# Reading the interface between a nanobody and ribosomal protein L25

The target, 50S ribosomal protein L25 from Micrococcaceae (possibly one domain of it): MSEIKITAEPRTDFGKGYARRIRAVGDIPAVIYGNGKEPKHVTLPGHETTLAVRNKDVVLVIEVDGEQFKTRVQDIQRHPIRPELQHIDLLFVD

The starting nanobody (VHH): QVQLVESGGGLVQPGRSLRLSCAASGYTGIFRLMAWYRQAPGKQRELVASIHYKGIPYYADSVKGRFTISRDNGKNTVYLQMNSLKPEDTAVYYCNVSDPSYWGQGTQVTVSS

The site spans target strands bearing Tyr33, His41, Asp75, Gln77, His87 and Asp89, together with loops around Arg11 to Lys16 and Gly34 to Pro39. Numbering runs sequentially along each chain and follows no antibody scheme. All structures and changes in binding here come from computation, not measurement. Each variant is built from and compared with the reference, the best design so far, which is initially the starting nanobody.

## Variant 1

Q: In the binder's CDR3, Asp99 forms a salt bridge with target Arg11 and a hydrogen bond with His41, while Pro100 rests against target Gly15 and Lys16. What does p.Asp99Trp + p.Pro100Tyr do?

A: It comes out behind in the prediction, with no reliable binding pose. Lost charge pairing or added bulk could be responsible, and the edits cannot be separated.

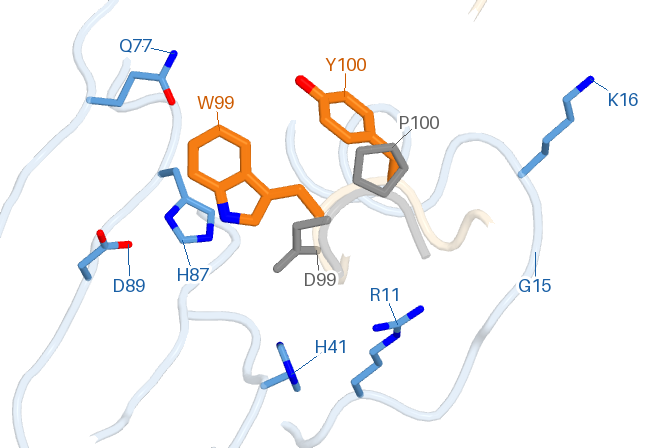
The p.Asp99Trp + p.Pro100Tyr edits near target Arg11, Gly15, Lys16 and His41, with old side chains gray, new ones orange and target residues blue. In every panel, a dashed line is a polar contact in that particular model; only those that persist from model to model count as bonds in the text.

## Variant 2

Q: Binder Tyr58, in CDR2, lies along the target loop from Gly36 to Pro39. How does p.Tyr58Glu fare?

A: The predicted effect is negative, and the binder's placement becomes uncertain. Glutamate lacks the ring's broad face and would bring negative charge near target Glu38, either of which could hurt.

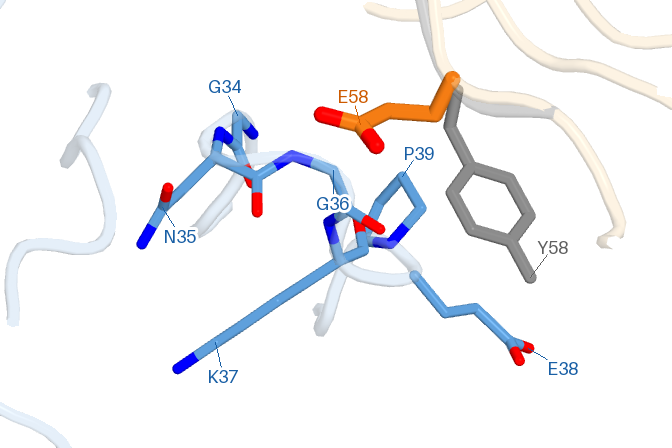
The p.Tyr58Glu edit, laid onto the earlier pose, beside target Gly36 to Pro39.

## Variant 3

Q: Binder Leu33, in CDR1, touches target Pro39, at the end of the stretch that Tyr58 covers. What follows from p.Leu33Tyr + p.Tyr58Lys?

A: This variant falls far behind in the prediction and has no dependable pose. Both charges have now fared poorly at position 58, hinting that the ring matters, although Tyr at binder position 33 may share the blame.

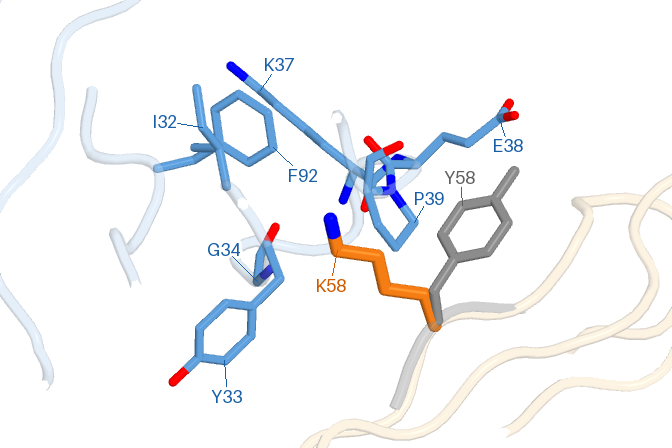
The p.Tyr58Lys edit, laid onto the earlier pose, near target Lys37, Glu38 and Pro39.

## Variant 4

Q: Binder Lys54, in CDR2, lies against target Asp75 and forms a salt bridge with it. What is the effect of p.Lys54Asn?

A: It comes out ahead in the prediction and becomes the reference. Asn54 gives up the salt bridge, instead touching target Tyr33 and hydrogen-bonding to it. A short amide may be cheaper to hold in place than a flexible lysine, and exposed salt bridges often contribute little.

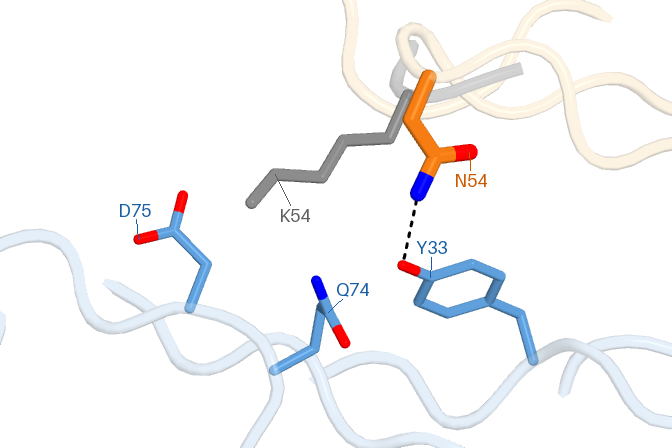
The p.Lys54Asn edit with target Tyr33, Gln74 and Asp75.

## Variant 5

Q: Binder Arg32, in CDR1, hydrogen-bonds to target Gln77 and His87 and pairs with Asp89. Binder Tyr58 still covers the target's Gly36 to Pro39 loop. What about p.Arg32Tyr + p.Tyr58Gly?

A: The predicted effect is strongly negative, and no trustworthy pose emerges. A polar network and a broad contact are removed together, so their separate costs are unknown.

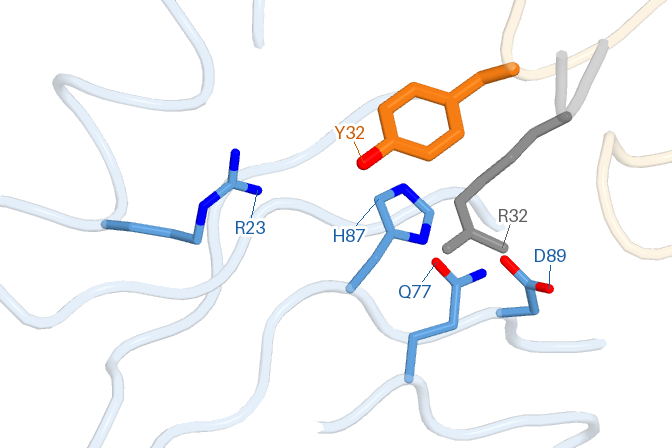
The p.Arg32Tyr edit near target Gln77, His87 and Asp89.

## Variant 6

Q: Binder Leu33 touches target Pro39, which Ser50 in CDR2 only grazes. How does p.Leu33Phe + p.Ser50Thr compare?

A: The pair comes out far ahead in the prediction, and both edits are carried forward. Phe33 reaches target Val31, Tyr33, Pro39 and His41, while Thr50 settles against Pro39. Elsewhere, binder Ser101 regains a backbone hydrogen bond to target Phe14, and binder Asp99 loses a hydrogen bond to target His87. Fuller coverage of a largely nonpolar patch probably explains the gain, though neither edit can claim it alone.

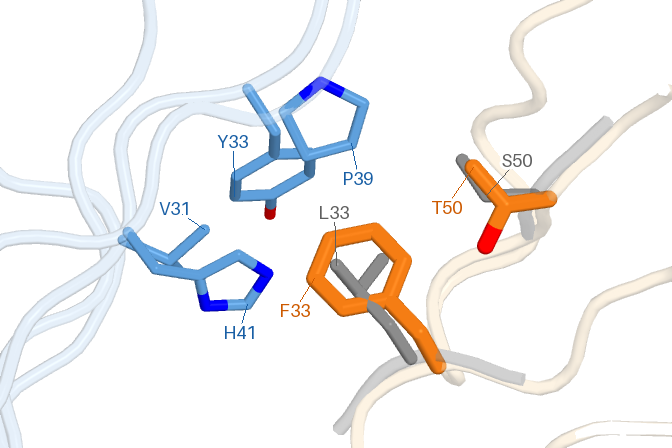
The p.Leu33Phe + p.Ser50Thr edits with target Val31, Tyr33, Pro39 and His41.

## Variant 7

Q: Binder Ser101, in CDR3, touches target Phe14, and their backbones share a hydrogen bond. What does p.Ser101Asn do?

A: It lands behind the reference in the prediction. Asn101 still touches Phe14, but the hydrogen bond is gone. The larger side chain may shift the loop, showing how a backbone contact can depend on side-chain choice.

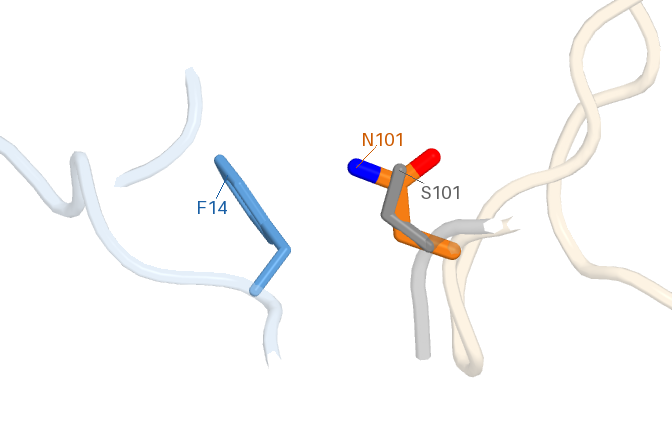
The p.Ser101Asn edit beside target Phe14.

## Variant 8

Q: Binder Pro100 now only brushes target Phe14, Gly15 and Lys16. What happens with p.Pro100Phe?

A: The predicted effect is large and negative, and the complex cannot be modelled with confidence. Proline restricts the backbone, so it may shape CDR3 even while touching little. The new ring may also lack room.

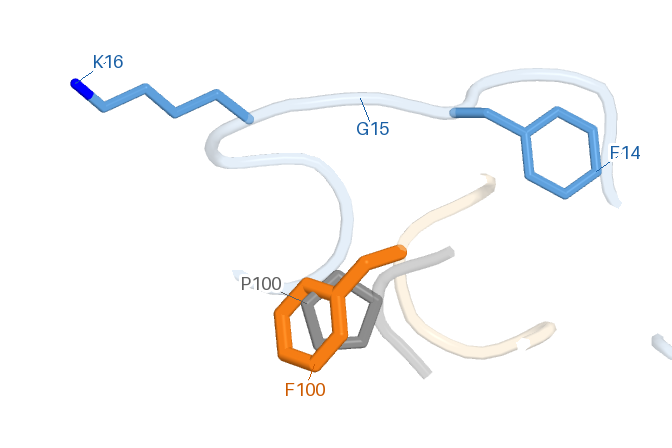
The p.Pro100Phe edit near target Phe14, Gly15 and Lys16.

## Variant 9

Q: Binder Arg32 engages target Gln77, His87 and Asp89. How does p.Arg32Trp fare?

A: It comes out far behind in the prediction. Trp32 rests against Gln77 without the hydrogen bonds or salt bridge, and a new contact between binder Asp99 and target Phe14 does not compensate. This polar cluster seems to need arginine's charge and multiple hydrogen-bond donors.

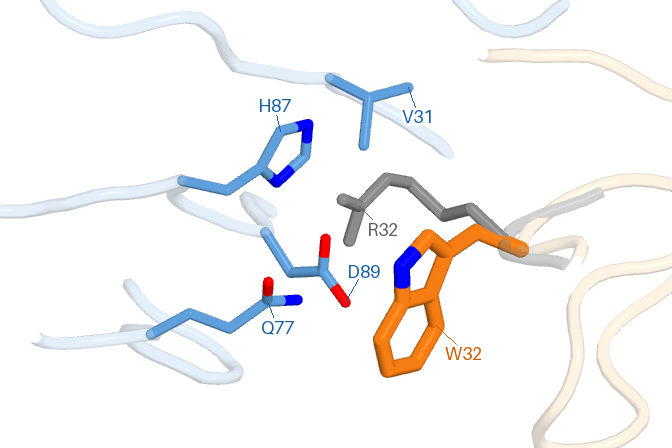
The p.Arg32Trp edit with target Gln77, His87 and Asp89.

## Variant 10

Q: Binder Tyr53, in CDR2, hydrogen-bonds to target Asp75, and binder Asp99 pairs with target Arg11. What follows from p.Tyr53Leu + p.Asp99Gly?

A: The predicted effect is strongly negative. Neither new residue keeps a lasting contact with the target. Either lost polar interaction could matter, and glycine may also loosen CDR3.

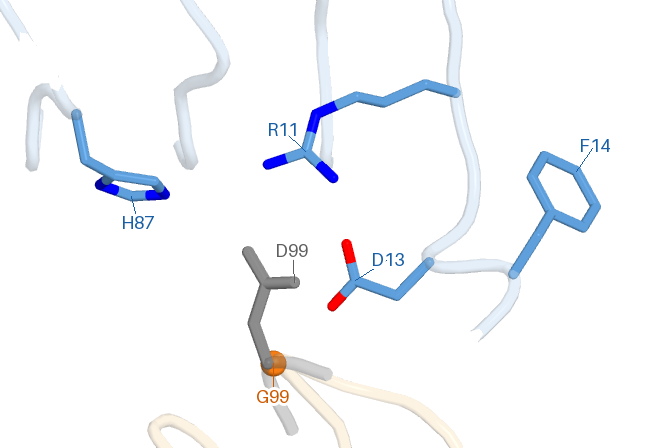
The p.Asp99Gly edit near target Arg11, Asp13, Phe14 and His87.

## Variant 11

Q: Binder Ile56, in CDR2, sits against target Tyr33. What is the effect of p.Ile56Tyr?

A: The variant comes out behind in the prediction. Yet Tyr56 touches target Tyr33 and Gly34 and hydrogen-bonds to the backbone of Asn35 and Gly36. The contacts do not explain this result, and more of them need not mean a better design.

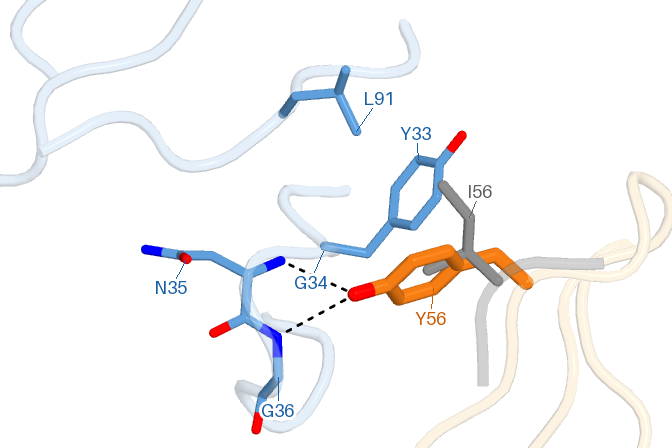
The p.Ile56Tyr edit with target Tyr33, Gly34, Asn35 and Gly36.

## Variant 12

Q: Binder Phe33 covers target Val31, Tyr33, Pro39 and His41, and binder Ile56 also meets target Tyr33. How does p.Phe33Trp + p.Ile56Leu compare?

A: It trails far behind in the prediction, without a credible pose. Tryptophan may overfill the patch, or leucine's different branching may fit poorly. This variant cannot distinguish the two.

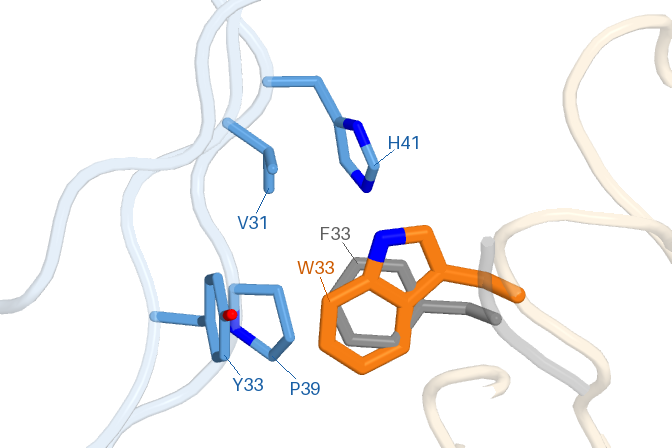
The p.Phe33Trp edit near target Val31, Tyr33, Pro39 and His41.

## Variant 13

Q: Binder Tyr53 hydrogen-bonds to target Asp75, while binder Asp99 forms its salt bridge with target Arg11. What does p.Tyr53Arg + p.Asp99Asn do?

A: The predicted effect is sharply negative. Arg53 gains a salt bridge with Asp75, but Asn99 trades Arg11 for a hydrogen bond to target His87, and binder Ser101 loses its backbone bond to target Phe14. Asp99 may anchor CDR3, though the edit at position 53 clouds that reading.

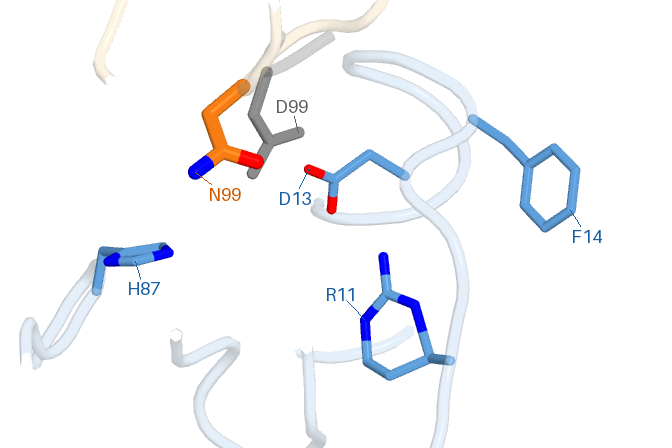
The p.Asp99Asn edit with target Arg11, Phe14 and His87.

## Variant 14

Q: Binder Ser98, in CDR3, has no persistent contact with the target. What happens with p.Ser98Asn?

A: The predicted effect is positive, and this variant becomes the reference. Asn98 reaches target Phe14, binder Asp99 now touches it too, and binder Pro100 settles against target Lys16. The modest extension appears to seat CDR3 more closely on this loop.

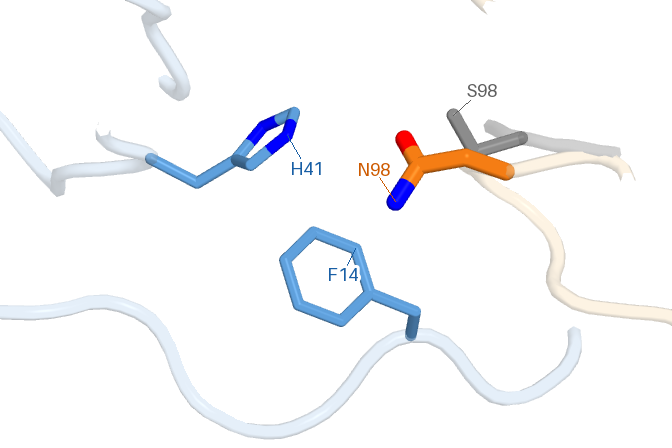
The p.Ser98Asn edit with target Phe14 and His41.

## Variant 15

Q: Binder Arg32 retains its bonds to target Gln77, His87 and Asp89. What about p.Arg32His?

A: It comes out behind in the prediction. His32 only leans on His87. Binder Tyr53 gains a hydrogen bond to target Gln77, while binder His52 loses one to target Tyr33. Shorter and usually neutral, histidine apparently cannot reproduce arginine's network.

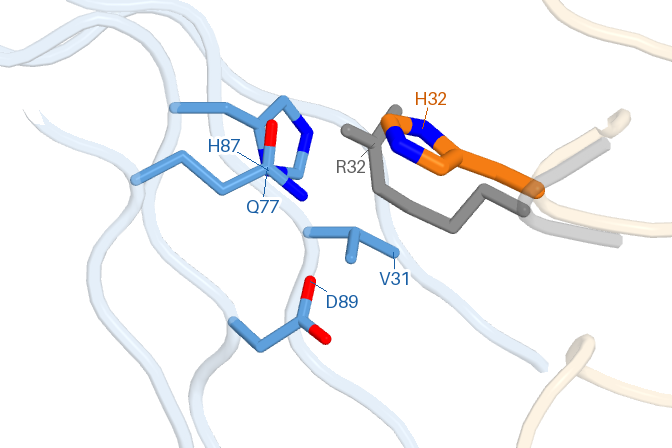
The p.Arg32His edit with target Gln77, His87 and Asp89.

## Variant 16

Q: Binder Pro100 rests against target Lys16. How does p.Pro100Asp fare?

A: The prediction puts it far behind. Asp100 forms no salt bridge with Lys16 and merely grazes target Phe14. Nearby, binder Ser101 loses its snug contact with Phe14, Asp99 hydrogen-bonds to target His41, and binder Tyr102 meets Lys16. This reshuffling suggests that proline holds the loop's shape, consistent with the aromatic replacements tried earlier.

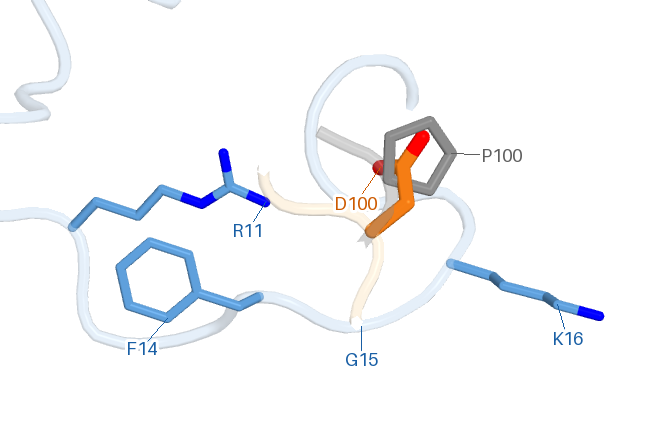
The p.Pro100Asp edit near target Phe14, Gly15 and Lys16.

## Variant 17

Q: Binder Phe33 spans target Val31, Tyr33, Pro39 and His41, and binder Asn98 touches target Phe14. What follows from p.Phe33Leu + p.Asn98Phe?

A: The predicted effect is heavily negative. Leu33 retains only Pro39, while Phe98 touches Phe14 and His41. Binder Arg32 and Tyr53 pick up contacts, but His52, Asp99 and Pro100 lose theirs with target Tyr33 (a hydrogen bond), Phe14 and Lys16, respectively. Thinner coverage of the patch fits variant 6, although Phe98 may also displace CDR3.

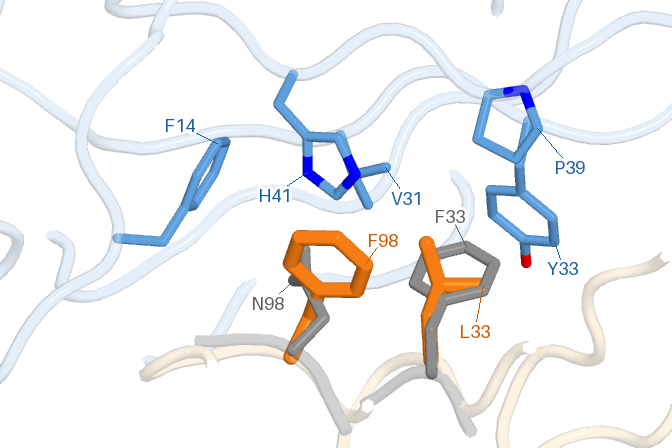
The p.Phe33Leu + p.Asn98Phe edits with target Phe14, Val31, Tyr33, Pro39 and His41.

## Variant 18

Q: Binder Tyr53 now only skims target Asp75, Gln77 and Asp89. What does p.Tyr53Asn do?

A: It comes out about level in the prediction, and the reference stands. Asn53 makes no sustained target contact, so the tyrosine seems to contribute little here. That points tentatively to Asp99 in variants 10 and 13, though they used other replacements and an earlier reference.

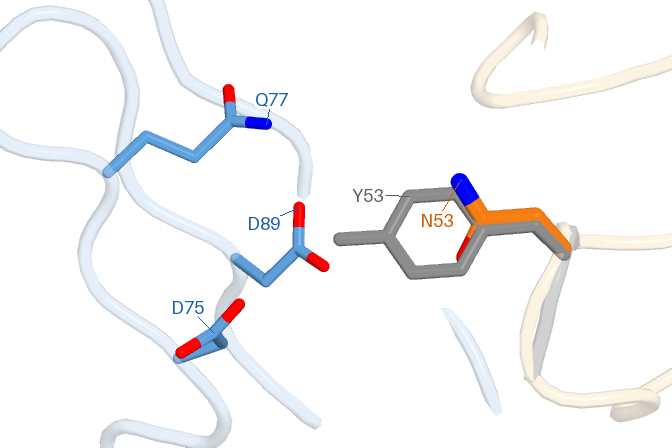
The p.Tyr53Asn edit near target Asp75, Gln77 and Asp89.

## What this target wants from a binder

The best design is variant 14, carrying p.Leu33Phe + p.Ser50Thr + p.Lys54Asn + p.Ser98Asn. It comes out far ahead of the start in the prediction, with a confidently modelled interface.

Its sequence: QVQLVESGGGLVQPGRSLRLSCAASGYTGIFRFMAWYRQAPGKQRELVATIHYNGIPYYADSVKGRFTISRDNGKNTVYLQMNSLKPEDTAVYYCNVNDPSYWGQGTQVTVSS

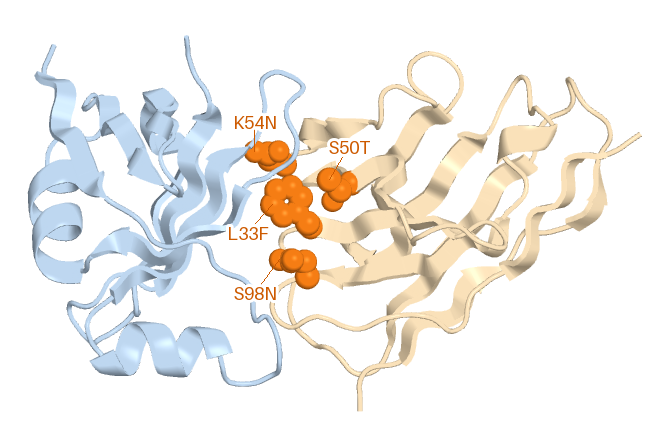
The whole final complex, with the target pale blue, the binder pale orange and side chains that differ from the start as orange spheres.

The predictions favor close coverage of target Val31, Tyr33, Pro39 and His41 by binder Phe33, with Thr50 alongside, a pair introduced together. Around target Tyr33, they favor a short amide at binder position 54 and isoleucine at 56, with His52 adding hydrogen bonds to target Tyr33 and Asp89. Binder Tyr58 supplies a flat ring for the target's Gly36 to Pro39 loop, and framework Leu47 meets target Glu38.

At binder position 32, the predictions favor arginine to engage target Gln77, His87 and Asp89. In CDR3 they favor compact Asn98, rigid Pro100 and small Ser101 against target Phe14 to Lys16. Asp99 facing target Arg11 also looks valuable, although it is never edited alone.

The predictions argue against replacing Arg32, Tyr58 or Pro100, and against enlarging Ile56 or Ser101. Tyr and Trp at binder position 33 also fare poorly, though only in paired edits. A salt bridge to target Asp75 appears dispensable, and binder position 53 tolerates asparagine.